Scientist: The target is a GSKIP domain-containing protein from Venturia.

Target sequence: MSDLAAENQYLELRIKENAAARHHEPPSNFGIVTRVTNCPRHRTGYQAHLVAHDAKEYVLTSSETFYSEGLMEGFNDALVDLLEKVSCEIEDGHVKEF

Starting minibinder sequence: MADLNFNNWSAEELIAYIREEDPELGDQLADLLDKARNGTFTKADERELLDLMDRLKEVFDGPRDDAGAALSDANYIGSRFIRLLFAAIAEAA

Computed backbone of the complex, before any changes:
């Protein structure tokens, strides 16, 4: 439990650092919001969103939705995917939006 | 009125904001945070937290499900609380 909580915080730091590099803004200008969707007949869904604080909380990048029986696991899965999507756009040279 | 940018709020600020709308919900979330800080947060507490996230939607989003909106107030509040909870769990470890 505590290892996943620490990993969660690490992933958020990394996502903000990569967002800062991609968007040419300080890491403090970004937030991360994970949507939690309970379903009576299915596992809980988790989807992470990178948002800009100074742009009225506009969603910049979103993860896929991950279904999990564990809260921390679901948060972590979504953040791993979000980090990959933000990082991949930098690596591919798809820095189209300034 | 409260600042809608929850990203920089402390856990105490967030719980106080929730208490303004639903004191019992605020107290329940505060109890869960205390467990995280004391290293006694369990799997059963995760189940309760998920139920309280649905309660947040009822309190802050009302009965309407805004499927077309990107994110709701309850999404922001819930996500921030859970992230603060995880930080408390990690710190207590």
């Amino acid at each position: 439990m505590s290892d996943l909580a620490a990993e969660n915080q690490y992933l958020e730091l990394r996502i903000k650092e990569n967002a800062a590099a991609r968007h040419h803004e300080p890491p403090s200008n970004f937030g991360i919001v994970t949507r939690v969707t309970n379903c009576p007949r299915h596992r809980t869904g988790y989807q992470a969103h990178l948002v800009a604080h100074d742009a009225k909380e506009y969603v910049l990048t979103s993860s896929e939705t991950f279904y999990s029986e564990g809260l921390m696991e679901g948060f972590n899965d979504a953040l791993v995917d979000l980090l990959e999507k933000v990082s991949c756009e930098i690596e591919d040279g798809h820095v189209k939006e300034f | 009125m409260a600042d809608l940018n929850f990203n920089n709020w402390s856990a105490e600020e967030l719980i106080a904001y929730i208490r303004e709308e639903d004191p019992e919900l605020g107290d329940q979330l505060a109890d869960l945070l205390d467990k995280a800080r004391n290293g006694t947060f369990t799997k059963a507490d995760e189940r309760e937290l998920l139920d309280l996230m649905d309660r947040l939607k009822e309190v802050f989003d009302g009965p309407r499900d805004d499927a077309g909106a990107a994110l709701s107030d309850a999404n922001y509040i819930g996500s921030r609380f859970i992230r603060l909870l995880f930080a408390a769990i990690a710190e207590a470890a």

All structures and outcomes here are computed predictions, with nothing measured in a lab.

What happens with binder changes E46V, I82Y, F86W and I89M?

Colleague: Binder E46 hydrogen-bonds to the backbone of target L71, while I82, F86 and I89 together cover target A5, N8, L71, M72 and F75. Computed binding goes down, so the start remains the reference. V46 loses the hydrogen bond, Y82 reaches target V36, W86 reaches Q9 and L79, and M89 shifts to M1. The larger rings may displace the binder, though no change is isolated.

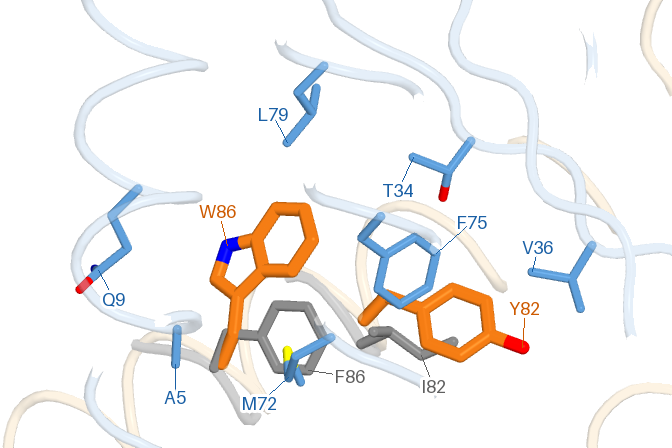
F86W and I82Y near target V36, M72 and F75, with old side chains gray, new ones orange and target residues blue. These views use one predicted model apiece and draw its polar contacts as dashes; the description keeps to bonds found in a majority of the models.

Scientist: What about K43R, N75D, S79T and R83Q?

Colleague: Binder K43 and N75 only graze the target. S79 hydrogen-bonds to the backbone of target T34, and R83 pairs with target E12 but lies near positive K16. The modelled interface improves, making this the reference. R43 and D75 form salt bridges with target E73 and R35, respectively, T79 keeps the backbone bond, and Q83 hydrogen-bonds to E12. Better charge matching across the set probably contributes.

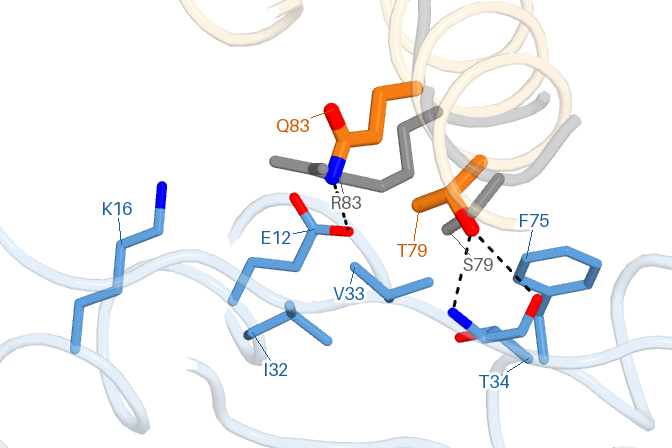
R83Q and S79T beside target E12, K16, V33 and T34.

Scientist: How do R43L and I89A fare?

Colleague: Binder R43 touches target M1 and pairs with E73, while I89 rests against target M1, S2 and A5. Predicted affinity is lower, and the reference stays. L43 has no lasting contact and A89 hardly reaches its neighbours, so either the lost salt bridge or the thinner packing could be responsible.

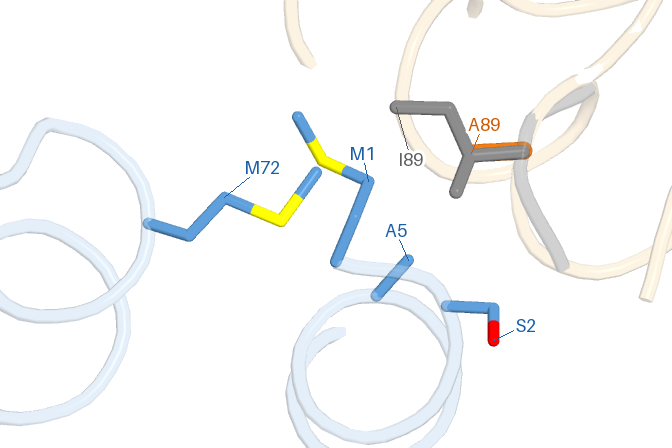
I89A near target M1, S2 and A5.

Scientist: And R43P, E46D, D75V and Q83E?

Colleague: Binder R43 and D75 make their salt bridges, E46 bonds to the backbone of target L71 and M72, and Q83 to target E12. Computed binding goes down sharply, and none is kept. Both bridges vanish, D46 bonds only to target L71, and E83 puts a negative charge beside E12. Poor charge matching is a likely cause, and proline may also disturb helix 3.

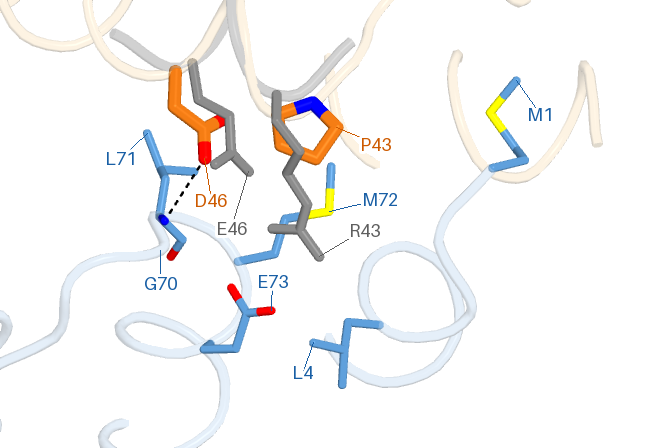
E46D and R43P beside target L71, M72 and E73.

Scientist: What do F41M, S72A, I89Q and A90S do?

Colleague: Binder F41 leans on target M1, S72 skims target R35, and I89 and A90 cover the target's N-terminal residues, including A5. The set is expected to hurt and is dropped. M41 loses steady contact, Q89 moves to target M72, and S90 scarcely meets A5. Polar side chains may suit this alanine patch poorly.

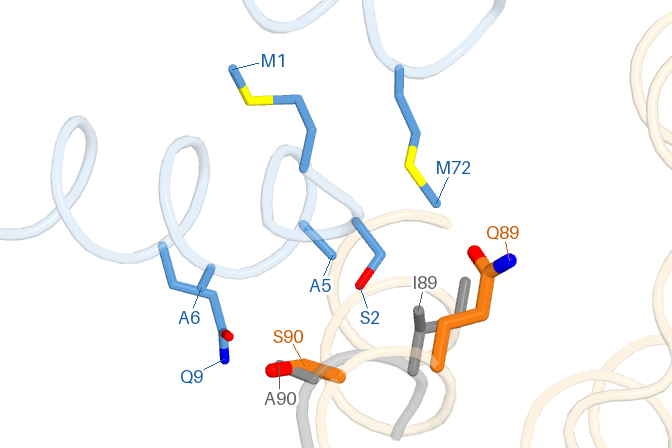
I89Q and A90S near target A5, A6 and M72.

Scientist: Suppose the design has L49S, L50N, L71H and T79L?

Colleague: Binder L49 and L50 press against target L71. The binder's own L71 sits on target V33, H49 and V59, and T79 bonds to the backbone of target T34. The modelled interface deteriorates greatly, so the reference stands. No reliable bound arrangement emerges, leaving no new contacts to interpret. Removing three leucines and a hydrogen-bonding hydroxyl may strip away too much support.

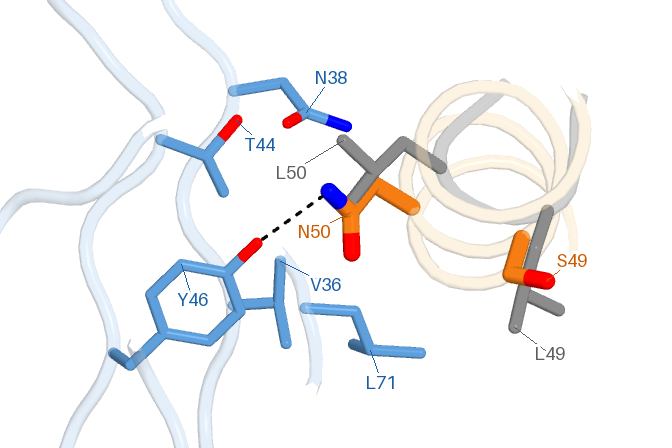
L50N and L49S with target V36, N38 and L71.

Scientist: What follows from D54N, A70G, I82R and F86L?

Colleague: Binder D54 bonds to target N38, and the A70 backbone to target R35. I82 and F86 share target L71 and F75. Predicted affinity is lower, and these changes are left behind. N54 and G70 keep those bonds, and R82 pairs with target E12, but binder Q83 loses its bond there. L86 lets go of target N8, L71 and F75. The new salt bridge apparently cannot offset the losses.

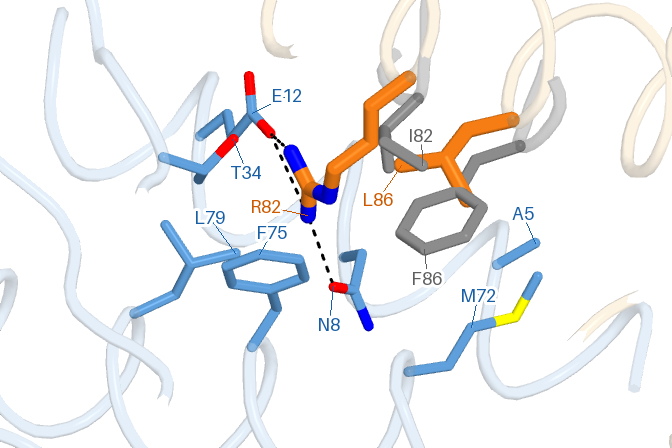
F86L and I82R among target N8, E12, M72 and F75.

Scientist: How about E46I with Q83L?

Colleague: Both binder residues make hydrogen bonds, E46 to the backbone of target L71 and M72, and Q83 to target E12. Computed binding goes down steeply, and neither change is retained. I46 and L83 still touch target L71 and E12, but their side chains cannot hydrogen-bond. Covering polar groups without supplying partners is probably costly.

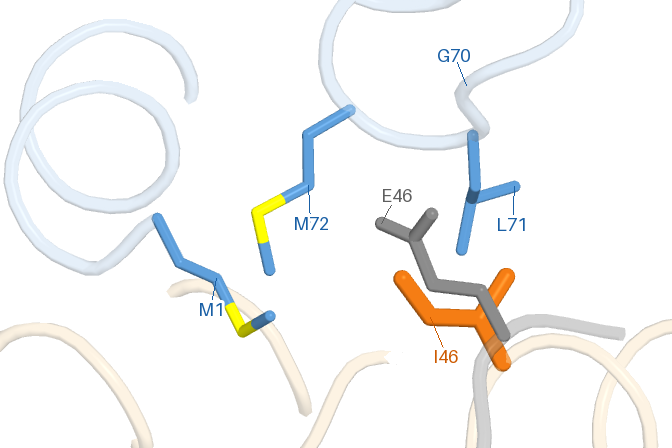
E46I beside target G70, L71 and M72.

Scientist: And T42M, E46Q, D73H and F86T?

Colleague: Binder T42 and D73 are marginal contacts, E46 holds the target backbone, and F86 nestles among target A5, N8, L71, M72 and F75. The modelled interface deteriorates, leaving the reference in place. Q46 keeps its bond to target L71 but not M72, and T86 reaches only A5 and M72. Threonine probably fills the ring's space poorly, though the other changes may contribute.

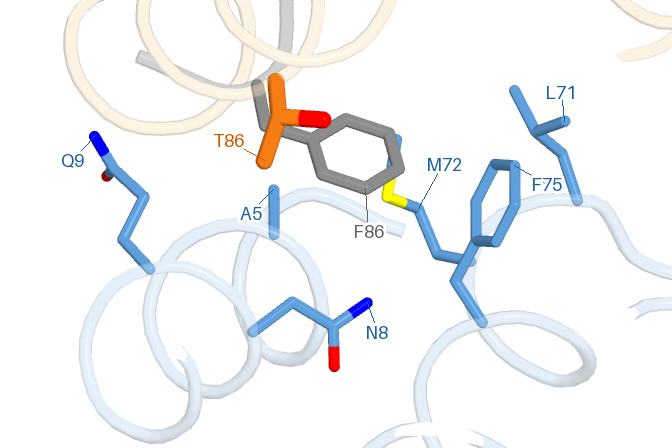
F86T among target A5, N8, L71, M72 and F75.

Scientist: What comes of D54E and A90V?

Colleague: Binder D54 hydrogen-bonds to target N38, and A90 lies against target A5 and A6. Predicted affinity is higher, and this design becomes the reference. E54 and V90 keep the same partners, so the contacts don't explain the gain. Valine may fit the alanines more snugly.

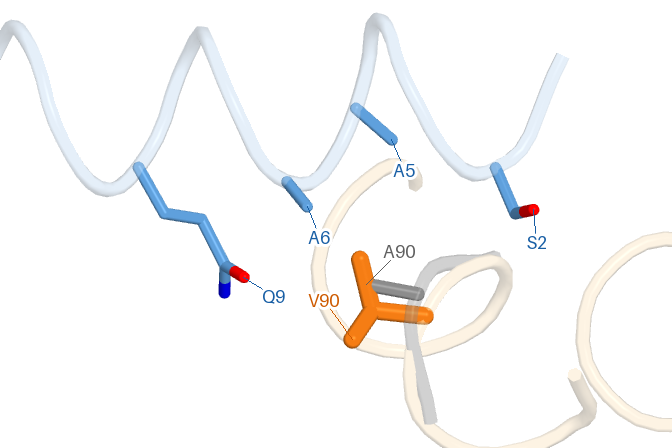
A90V beside target A5 and A6.

Scientist: What is the effect of S72T and D73A?

Colleague: Binder S72 brushes target R35, and in this reference D73 forms a salt bridge with target K56. Computed binding is about the same, so the reference stays. T72 remains marginal and A73 loses the bridge, suggesting that this charge pair matters little.

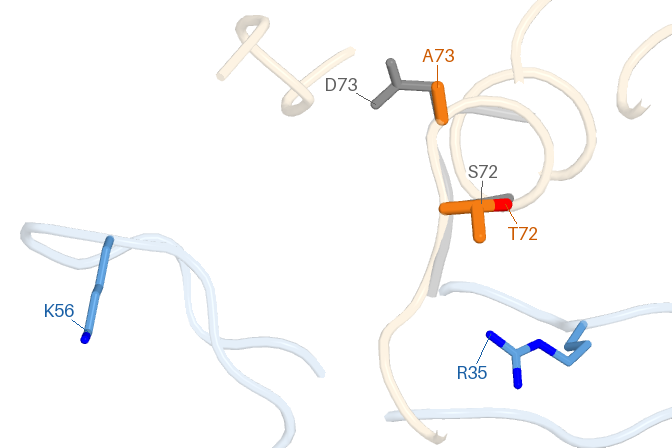
S72T and D73A near target R35 and K56.

Scientist: And of M53I with I82A?

Colleague: Binder M53 touches target V36, and I82 touches target L71 and F75. The modelled interface holds roughly steady, and neither change is adopted. I53 still meets V36 and A82 still meets F75, so a large side chain seems unnecessary at binder position 82.

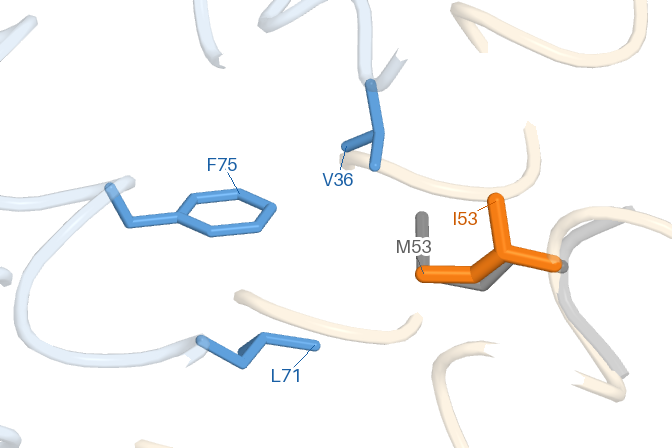
M53I near target V36, L71 and F75.

Scientist: How does a design with M53I, K57H, A70P and L71P compare?

Colleague: Binder M53 and K57 contact target V36, the lysine through a bond to its backbone. Binder A70 bonds to target R35, and binder L71 covers target V33, H49 and V59. Predicted affinity is essentially unchanged, and the reference remains. H57 loses its hydrogen bond, but I53 and both prolines preserve their contacts. The loop's shape apparently accommodates proline.

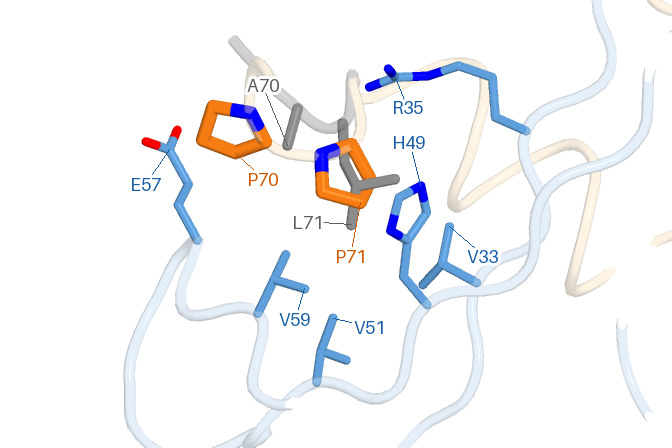
L71P and A70P beside target V33, R35, H49 and V59.

Scientist: What about M1P, D3R, A67P and G78I?

Colleague: None of these binder residues has a lasting target contact. G78 is in helix 4 and the others are in loops. Computed binding goes up, and all four enter the reference. R3 only grazes target E57, and I78 target V36, while binder M53 gains packing against target F75. The contacts offer no clear explanation, although stiffer loops or a steadier helix might contribute.

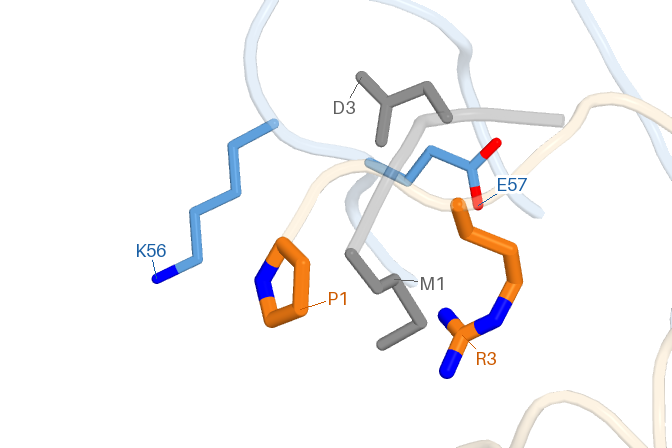
M1P and D3R with target K56 and E57.

Scientist: Where do F41R and F86N lead?

Colleague: Binder F41 rests on target M1, and F86 on target A5, N8, L71 and M72. This pair is expected to hurt and is not carried forward. R41 makes only glancing contact, and N86 retains just A5 and M72. As with leucine and threonine at 86, a smaller side chain covers less of the site, which plausibly contributes.

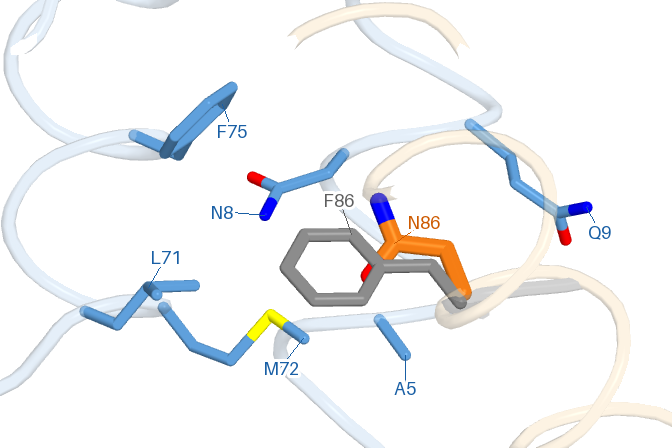
F86N among target A5, N8, L71 and M72.

Scientist: What happens with N7A, S72T, T79N and Q83K?

Colleague: Binder N7, T79 and Q83 hydrogen-bond to target H53, T34 and E12, respectively, while S72 skims target R35. Computed binding stays about level, so the reference is retained. A7 loses its bond, N79 keeps the one to the T34 backbone, and K83 pairs with E12 and bonds to the backbone of target I32. Positions 79 and 83 seem to accept different hydrogen-bond donors.

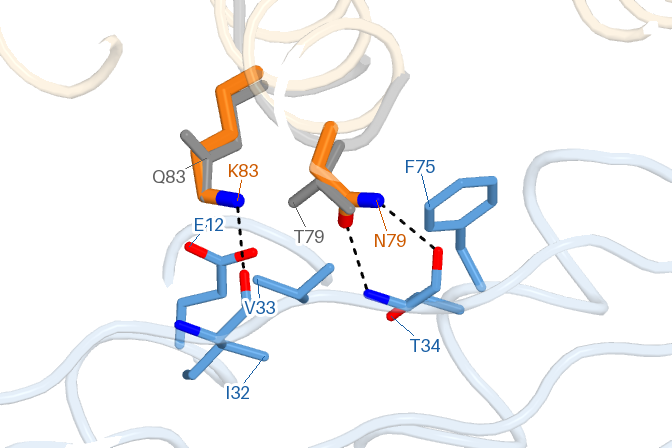
T79N and Q83K beside target E12, I32 and T34.

Scientist: And with F41A, R43A, L50I and Y76F?

Colleague: Binder F41 and R43 touch target M1, R43 also pairs with target E73, and L50 meets target L71. Y76 lies on target V33 and hydrogen-bonds to E57. Predicted affinity is lower, and the changes are discarded. Both alanines lose steady contact, I50 hardly reaches the target, and F76 meets target V33 and K56 without the E57 bond. Any of these losses could matter.

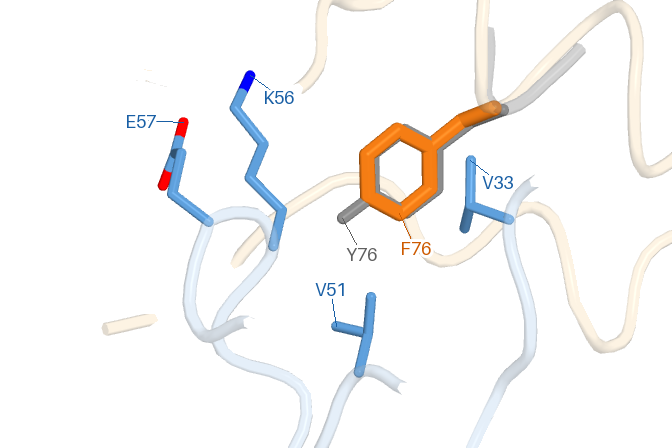
Y76F near target V33, K56 and E57.

Scientist: Which design is best overall?

Colleague: The one carrying M1P, D3R, K43R, D54E, A67P, N75D, G78I, S79T, R83Q and A90V. Its predicted affinity is far higher than the start's, and its interface is modelled with confidence.

Final sequence: PARLNFNNWSAEELIAYIREEDPELGDQLADLLDKARNGTFTRADERELLDLMERLKEVFDGPRDDPGAALSDADYIITRFIQLLFAAIVEAA

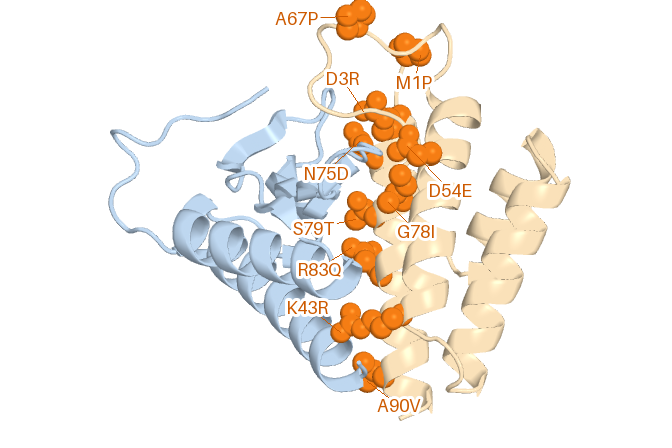
The final complex, with the target pale blue, the binder pale orange and side chains that differ from the start as orange spheres.

Scientist: What does this target want from a binder?

Colleague: The predictions favor hydrophobic packing from helices 3 and 4, bordered by matched polar groups, though individual roles are inferred from grouped changes. Phenylalanine at binder 86 suits the site between target A5, N8, L71 and M72. Binder L49 and L50 cover target L71, while F41, I89 and V90 cover the target's N-terminus. Leucine or proline at binder 71, along with Y76, lies across target V33.

For polar contacts, they favor binder R43 opposite target E73, D75 opposite target R35, and E46 at the backbone of target L71. Hydrogen-bond donors at binder 79 and 83 serve target T34 and E12. Binder positions 7, 57, 72 and 73 look tolerant, and 82 can be small.

The predictions argue against acidic or purely hydrophobic residues at binder 83, hydrophobic ones at 46, tyrosine or arginine at 82, and either shrinking or enlarging F86. They also discourage trading the interface leucines or the nonpolar residues at 89 and 90 for polar side chains.